The starting design was a 122-residue nanobody directed against the dimerization domain of a bacterial pyridine nucleotide-disulfide oxidoreductase. It sat with all three CDR loops on a face of the target formed by strands and their flanking helices and loops. All structures and effects on binding described here were computed rather than measured, and they may be mistaken.

The target sequence was: MCSSDLSAMPAVVFTDPQAATVGLTEAQARIQGIKADSRTLSLENVPRALANFETAGFIKLVVEKESGRLIGAQILAPEAGEMIQTAVLAIRNRMTVQALADQLFPYLTLVEGLKLCAQTFSKDVKQLSCCAG

The starting nanobody, numbered sequentially rather than by an antibody scheme, was: QVQLVESGGGLVQAGGSLRLSCAASGRTDSIYEMAWFRRAPGKEREFVAAINWEFGSTYYTDSVKGRFTISRDHAKNTVSLQMNSLRPEDTAVYYCAAEYYTSSSFKPKWSWGQGTRVTVSA

Computed backbone of the complex, before any changes:
Amino acid sequence: MCSSDLSAMPAVVFTDPQAATVGLTEAQARIQGIKADSRTLSLENVPRALANFETAGFIKLVVEKESGRLIGAQILAPEAGEMIQTAVLAIRNRMTVQALADQLFPYLTLVEGLKLCAQTFSKDVKQLSCCAG
Amino acid sequence: QVQLVESGGGLVQAGGSLRLSCAASGRTDSIYEMAWFRRAPGKEREFVAAINWEFGSTYYTDSVKGRFTISRDHAKNTVSLQMNSLRPEDTAVYYCAAEYYTSSSFKPKWSWGQGTRVTVSA
Repeated sequence: MCSSDLSAMPAVVFTDPQAATVGLTEAQARIQGIKADSRTLSLENVPRALANFETAGFIKLVVEKESGRLIGAQILAPEAGEMIQTAVLAIRNRMTVQALADQLFPYLTLVEGLKLCAQTFSKDVKQLSCCAG
Repeated sequence: QVQLVESGGGLVQAGGSLRLSCAASGRTDSIYEMAWFRRAPGKEREFVAAINWEFGSTYYTDSVKGRFTISRDHAKNTVSLQMNSLRPEDTAVYYCAAEYYTSSSFKPKWSWGQGTRVTVSA
């Protein structure tokens, strides 16, 4: 029996910046016949990354298109291995990207970027910069 | 603003091998994922294989698993597709594609190459 927990198993590569992933990419979703949507937030739009002058990287969230359920995340960031755990729990608990966007995150952390990326499913880049504070 | 150029296509007999290559230029530091697609005569373009640029994780459509291998070379900004045990049904134009990100847009952006023809004769 294929383990269903592999869909929420994170992987981390400790490069600089770190790379972390959980769940499905859009390519994997397509192979499985799942209609997916995604958003990618450059770290240039993450306030903590700006404050640290470490803006090379991204946060990508992949959802099931009709439900909005989070099905994957891929992160390239200084603390991607720590950040990915939030996505792991969100996927395991079948959260929608809207529910993730509505969560309280600690201000001025890299992991807050997951909330910001989730918001991009309903906002554009200019609205995020207005709300970055 | 990633430009892609494929090479390596040609004519090969069934059971043979070909190696396709795709060179990326432009804003290659923003590449998220590279992929190969193919279009057989009279068919729609279909996914073949993808590789995540930073992780190196690979994905294949079922019909090519065990026969095709996708790989990347960061120093050359290239992705390759090693196609072994080729079959007549692999005959298609093969397209390289790259997903990349920008600071000004959240939605996926894609660049496509012009394609390289692969013909597998019986």

At the centre, binder Tyr32 in CDR1 and Tyr101 in CDR3 both rested on target Phe58, and binder Glu99 formed a salt bridge with target Lys60. In CDR2, Glu54 met target Leu76 and Phe55 covered target Ala19, Ala20 and Thr21, while binder Phe47 and Tyr59 leaned on a neighbouring helix. Further along CDR3, Phe106 lay among target Arg39, Leu41, Thr120, Asp124, Val125 and Leu128, its backbone hydrogen-bonded to that of target Thr40. Each variant was compared with the running best, initially this design.

The swap F106R, in CDR3, rendered the binder far less sticky toward the target in the prediction. No reliable pose emerged, so the arginine's contacts were unknown. The phenylalanine had occupied a largely nonpolar patch bordered by target Arg39, where a positive charge was probably both hard to bury and repelled. The starting design remained the running best.

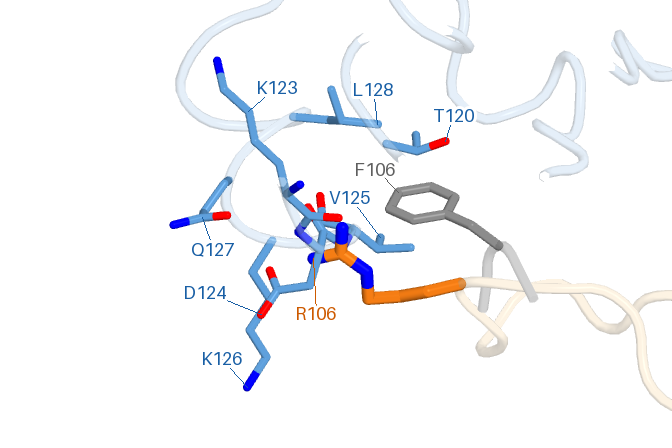
F106R is shown with the variant laid onto the earlier design's pose, the old side chain in gray, the new one in orange and target residues, including Thr120, Asp124, Val125 and Leu128, in blue. Here and below, any dashes link polar atoms that lie close in one sampled model; the discussion ignores those that don't recur across predictions.

When E54I was put into CDR2, predicted affinity for the target rose sharply. Glutamate had touched only target Leu76, whereas isoleucine kept that contact and also reached target Phe58. A carboxylate gives up favorable hydration when pressed against hydrocarbon, so a branched nonpolar side chain plausibly suited this surface much better. This variant became the running best.

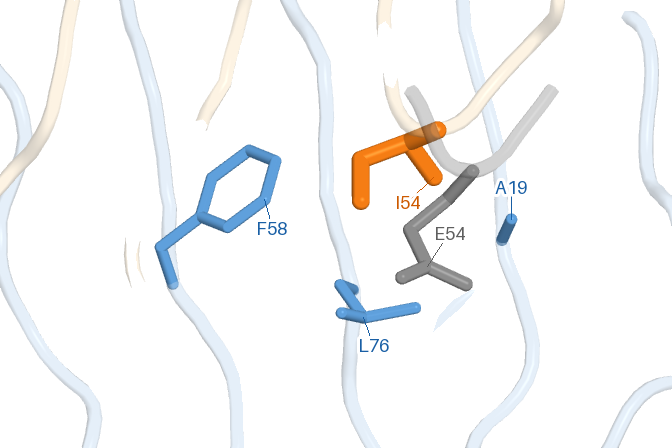
E54I is shown with target Ala19, Phe58 and Leu76.

Predicted binding with Y59Q, also in CDR2, held about level. In the running best, the tyrosine lay along target Ala27, Gln28 and Ile31, and glutamine retained all but Ile31. The aromatic ring therefore seemed dispensable against this helix, but the swap was not carried forward.

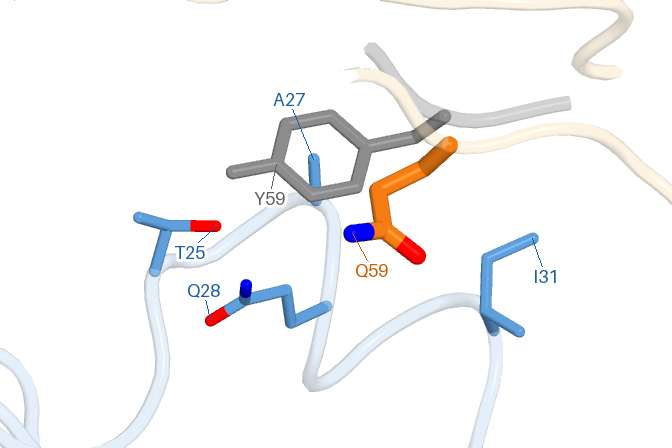
Y59Q is shown with target Thr25, Ala27, Gln28 and Ile31.

In CDR3, Y101V left the modelled binder about as sticky as before. Valine stayed on target Thr40 and Phe58 but lacked the tyrosine's reach to Ser42 and Gly57. Elsewhere, binder Lys107 gained a salt bridge with target Asp124, and binder Phe106 lost touch with target Val125. A compact nonpolar group may have been enough at position 101, although those other shifts complicated the comparison. The tyrosine was kept.

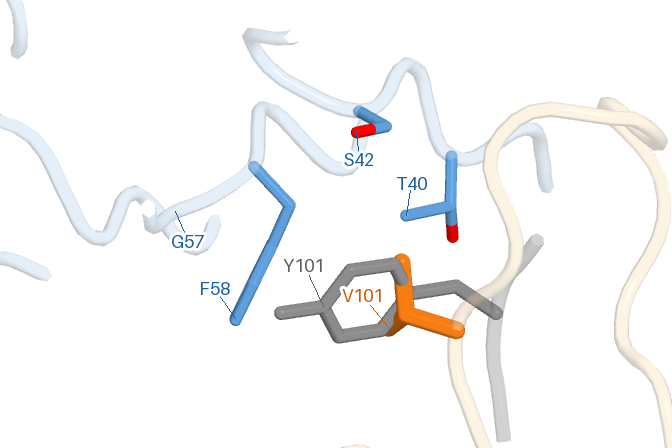
Y101V is shown with target Thr40, Ser42, Gly57 and Phe58.

When E99K was introduced into CDR3, computed affinity fell steeply, and the binder could no longer be placed with confidence. The glutamate had been close to a like charge, target Glu26, while bridging to target Lys60. Reversing its charge could have relieved the first interaction but would have made the second repulsive, and the result suggested that the pairing with Lys60 mattered more. The swap was discarded.

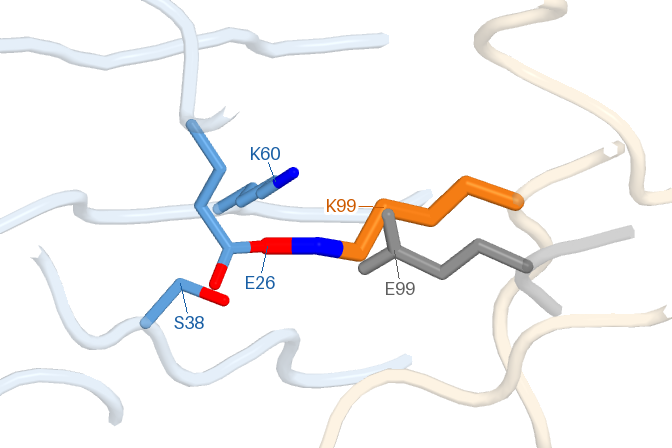
E99K is shown with target Glu26, Ser38 and Lys60.

Predicted binding with S30R/F106P improved. In CDR1, serine had made no lasting contact, whereas arginine formed a salt bridge with Glu44 on a target loop, and binder Ser103 lost its hydrogen bond to that same glutamate. In CDR3, proline retained target Arg39, Thr120 and Val125 and the backbone bond to Thr40, but gave up Leu41, Asp124 and Leu128. The new charge pair, a stiffer loop or both could have been responsible, since neither swap was tested alone. Both passed into the running best.

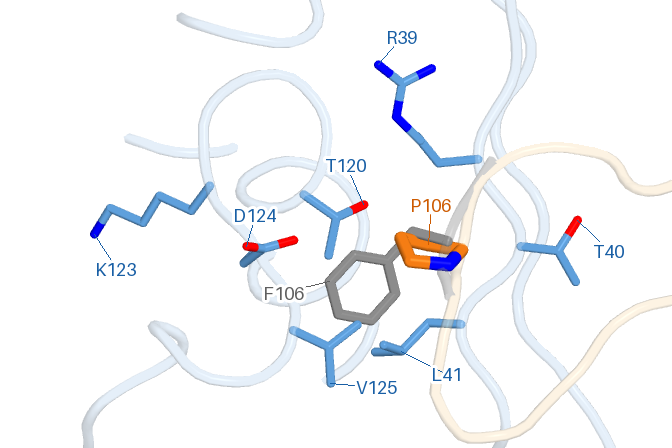
F106P is shown with target residues including Arg39, Thr40, Thr120 and Val125.

The CDR1 swap Y32L made the binder stickier in the prediction. Tyrosine had lain against target Phe58, Lys60 and Gln74, with a hydrogen bond to Gln74, while leucine settled on target Thr40 and Phe58. Losing a hydrogen bond need not be costly when water can replace it, and the smaller aliphatic side chain may have fitted better beside the target's ring. Leu32 joined Arg30, Ile54 and Pro106 in the running best.

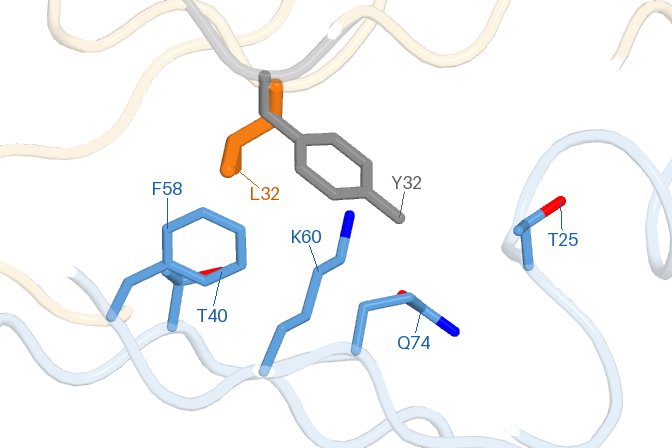
Y32L is shown with target residues including Thr40, Phe58, Lys60 and Gln74.

With A50L placed in CDR2, expected affinity was essentially unchanged. Alanine had only grazed target Ala27. Leucine made fuller contact with it, and binder Tyr59 gained a hydrogen bond to target Gln28. These added contacts brought no evident benefit, for reasons the structure did not reveal, and the binder kept Ala50.

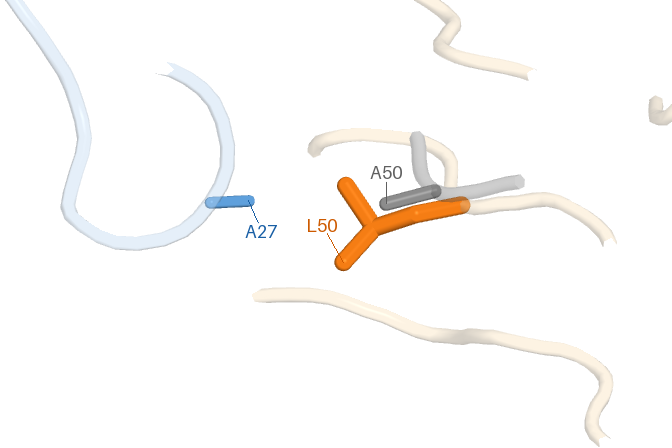
A50L is shown with target Ala27.

Modelled binding with Y101D worsened greatly. The tyrosine had covered target Thr40, Ser42 and Phe58, and with aspartate no dependable arrangement of the complex was found. Because valine had been tolerated here in an earlier background, lost bulk was an unlikely sole cause. More probably, a short charged side chain was ill suited to the nonpolar surface of target Phe58. The running best was unchanged.

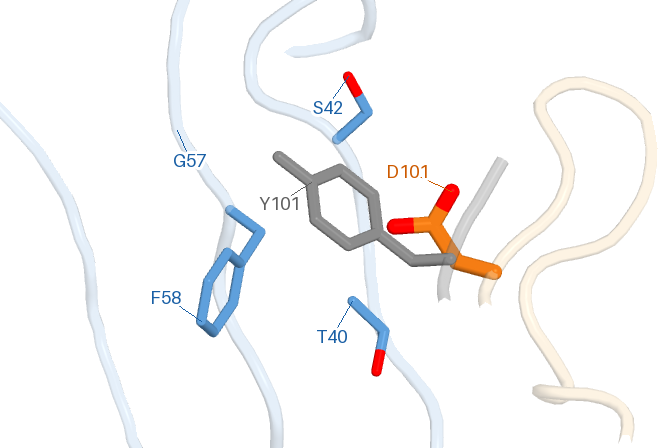
Y101D is shown with target Thr40, Ser42, Gly57 and Phe58.

The swap P106L left the binder less sticky, as computed. Leucine preserved the backbone bond to target Thr40 and the contacts with Thr120 and Val125, but no longer lay against target Arg39. That loss may have mattered, perhaps together with the release of proline's constraint on CDR3. Proline was retained.

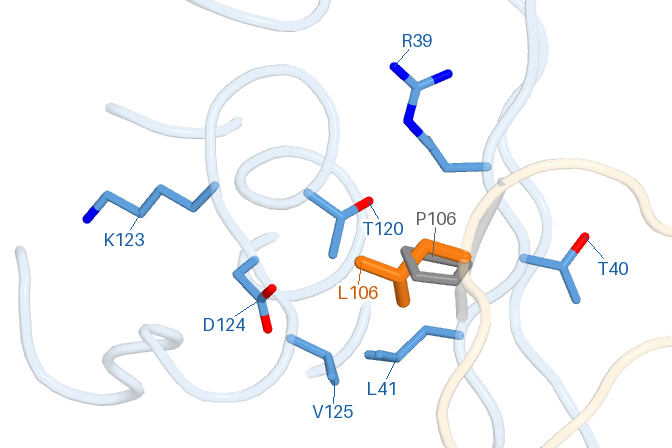
P106L is shown with target residues including Arg39, Thr40, Thr120 and Val125.

When Y101Q/P106L was put into the binder, predicted affinity dropped severely. The original residues had anchored CDR3 on the target's Phe58 patch and beside its Arg39, and the variant gave no trustworthy pose. Since P106L alone had done less harm to the same running best, the further loss pointed to glutamine, whose polar amide was probably a poor partner for target Phe58 even without a charge. Neither swap was kept.

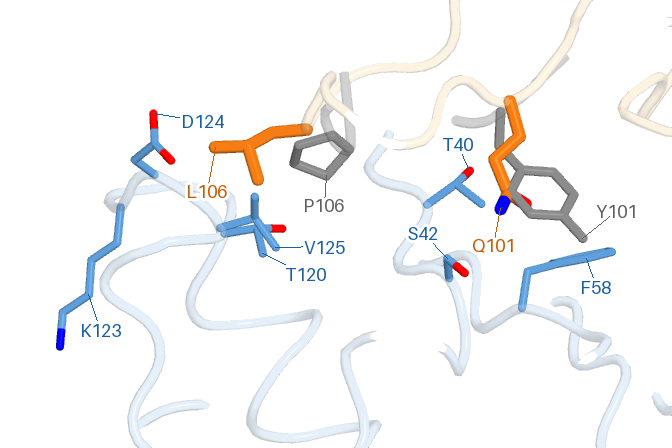
Y101Q/P106L is shown with target residues including Thr40, Phe58, Thr120 and Val125.

Computed binding with P106Y held steady. Tyrosine lost the proline's contact with target Val125 but kept Arg39, Thr120 and the backbone bond to Thr40. Proline's rigidity was thus apparently not essential. Set beside the leucine result, this suggested that a ring lying against target Arg39 counted for more than contact with Val125. The running best kept its proline.

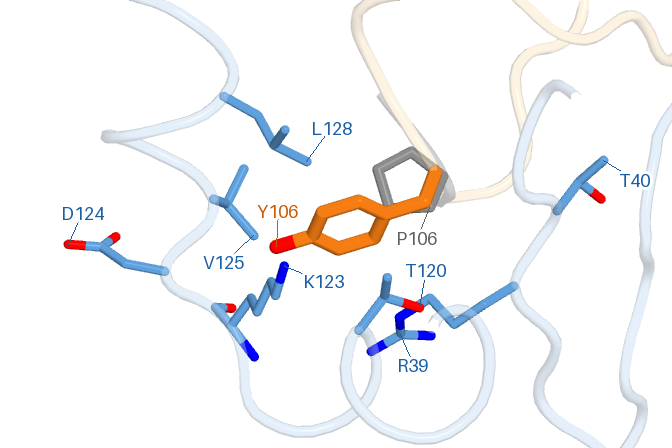
P106Y is shown with target residues including Arg39, Thr40, Thr120 and Val125.

At the adjacent CDR3 position, S105Y rendered the binder neither clearly more nor less sticky in the prediction. Serine had merely brushed target Thr40, and the much larger tyrosine did no more. The side chain probably pointed away from the interface, and the swap was not adopted.

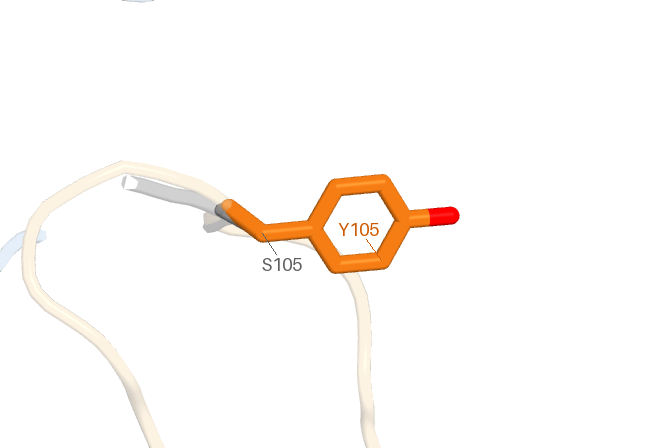
S105Y is shown with no target residue near enough to be drawn.

When S104D/P106Y was introduced, expected affinity stayed about the same. Serine's faint contact with target Val125 disappeared, and aspartate found no regular partner. Tyrosine again lost Val125 and kept target Arg39, Thr120 and the Thr40 backbone bond, this time also reaching Leu41. As P106Y alone had been neutral, the added charge seemed to matter little, presumably because it remained in water. The pair was set aside.

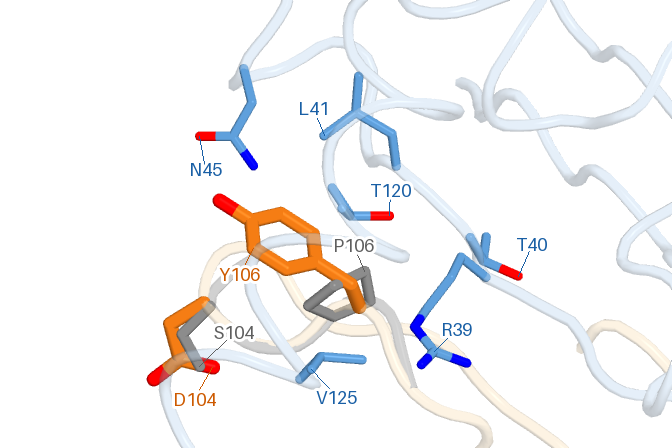
S104D/P106Y is shown with target residues including Arg39, Leu41, Asn45 and Thr120.

Predicted binding with L32M was little altered. Methionine rested on target Thr40 and Phe58 just as leucine had, which suggested that this CDR1 site accepted a medium-sized nonpolar side chain whether branched or not. Leucine stayed in the running best.

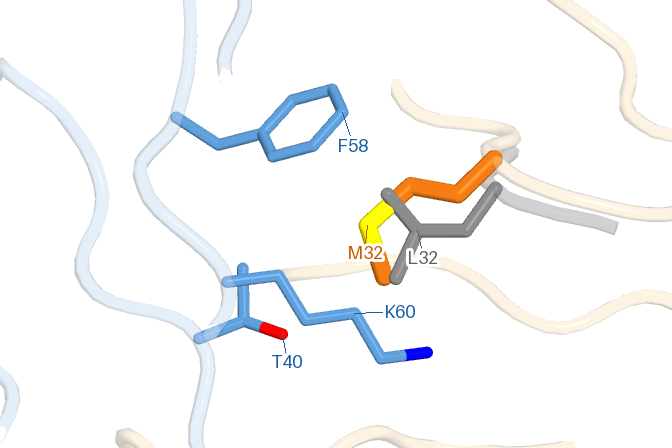
L32M is shown with target Thr40, Phe58 and Lys60.

Together, the swaps Y59S/Y101A made the modelled binder less sticky. Serine in CDR2 kept target Ala27 but lost Gln28 and Ile31, while alanine in CDR3 only skimmed target Thr40 and left Ser42 and Phe58. Both were shorter than the glutamine and valine tolerated earlier at these positions, so too little packing probably remained, although the loss could not be assigned to either swap. Neither was carried forward.

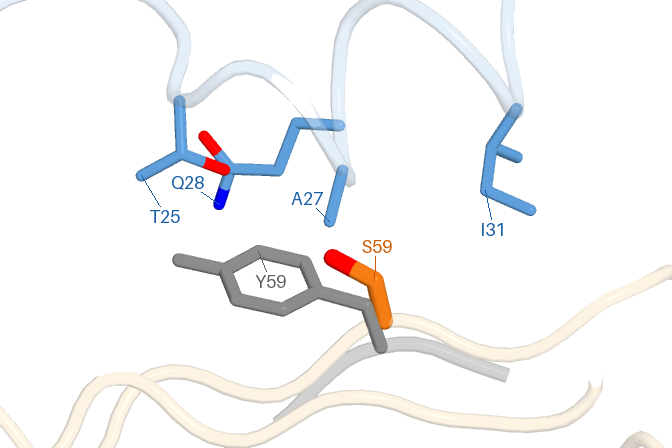
Y59S is shown with target Thr25, Ala27, Gln28 and Ile31.

The best design overall carried S30R/Y32L/E54I/F106P. It was predicted to bind far better than the starting design, and its interface was modelled with confidence.

Its sequence was: QVQLVESGGGLVQAGGSLRLSCAASGRTDRILEMAWFRRAPGKEREFVAAINWIFGSTYYTDSVKGRFTISRDHAKNTVSLQMNSLRPEDTAVYYCAAEYYTSSSPKPKWSWGQGTRVTVSA

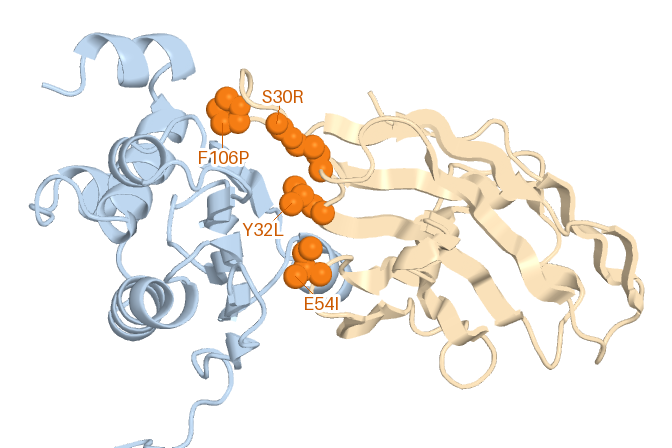
The whole final complex is shown with the target in pale blue, the binder in pale orange and the side chains that differ from the start as orange spheres.

Taken together, the predictions favored a binder that surrounded target Phe58 with nonpolar side chains: isoleucine at position 54, leucine or methionine at 32, and tyrosine or valine at 101. Around this core, binder Phe55 covered the target strand from Ala19 to Thr21 and binder Phe47 met the helix, though neither was varied, while position 59 accepted tyrosine or glutamine. Charge was favored where it had a partner, as with binder Glu99 against target Lys60 and possibly binder Arg30 against target Glu44. At binder position 106, the predictions favored proline or tyrosine lying against target Arg39 and Thr120, with the backbone bonded to Thr40. They disfavored an acid at binder position 54 or 101, probably glutamine at 101, a positive charge at 99 or 106, leucine at 106, and small residues at both 59 and 101 at once. Extra bulk at 50 or 105 and an acid at 104 brought no predicted gain.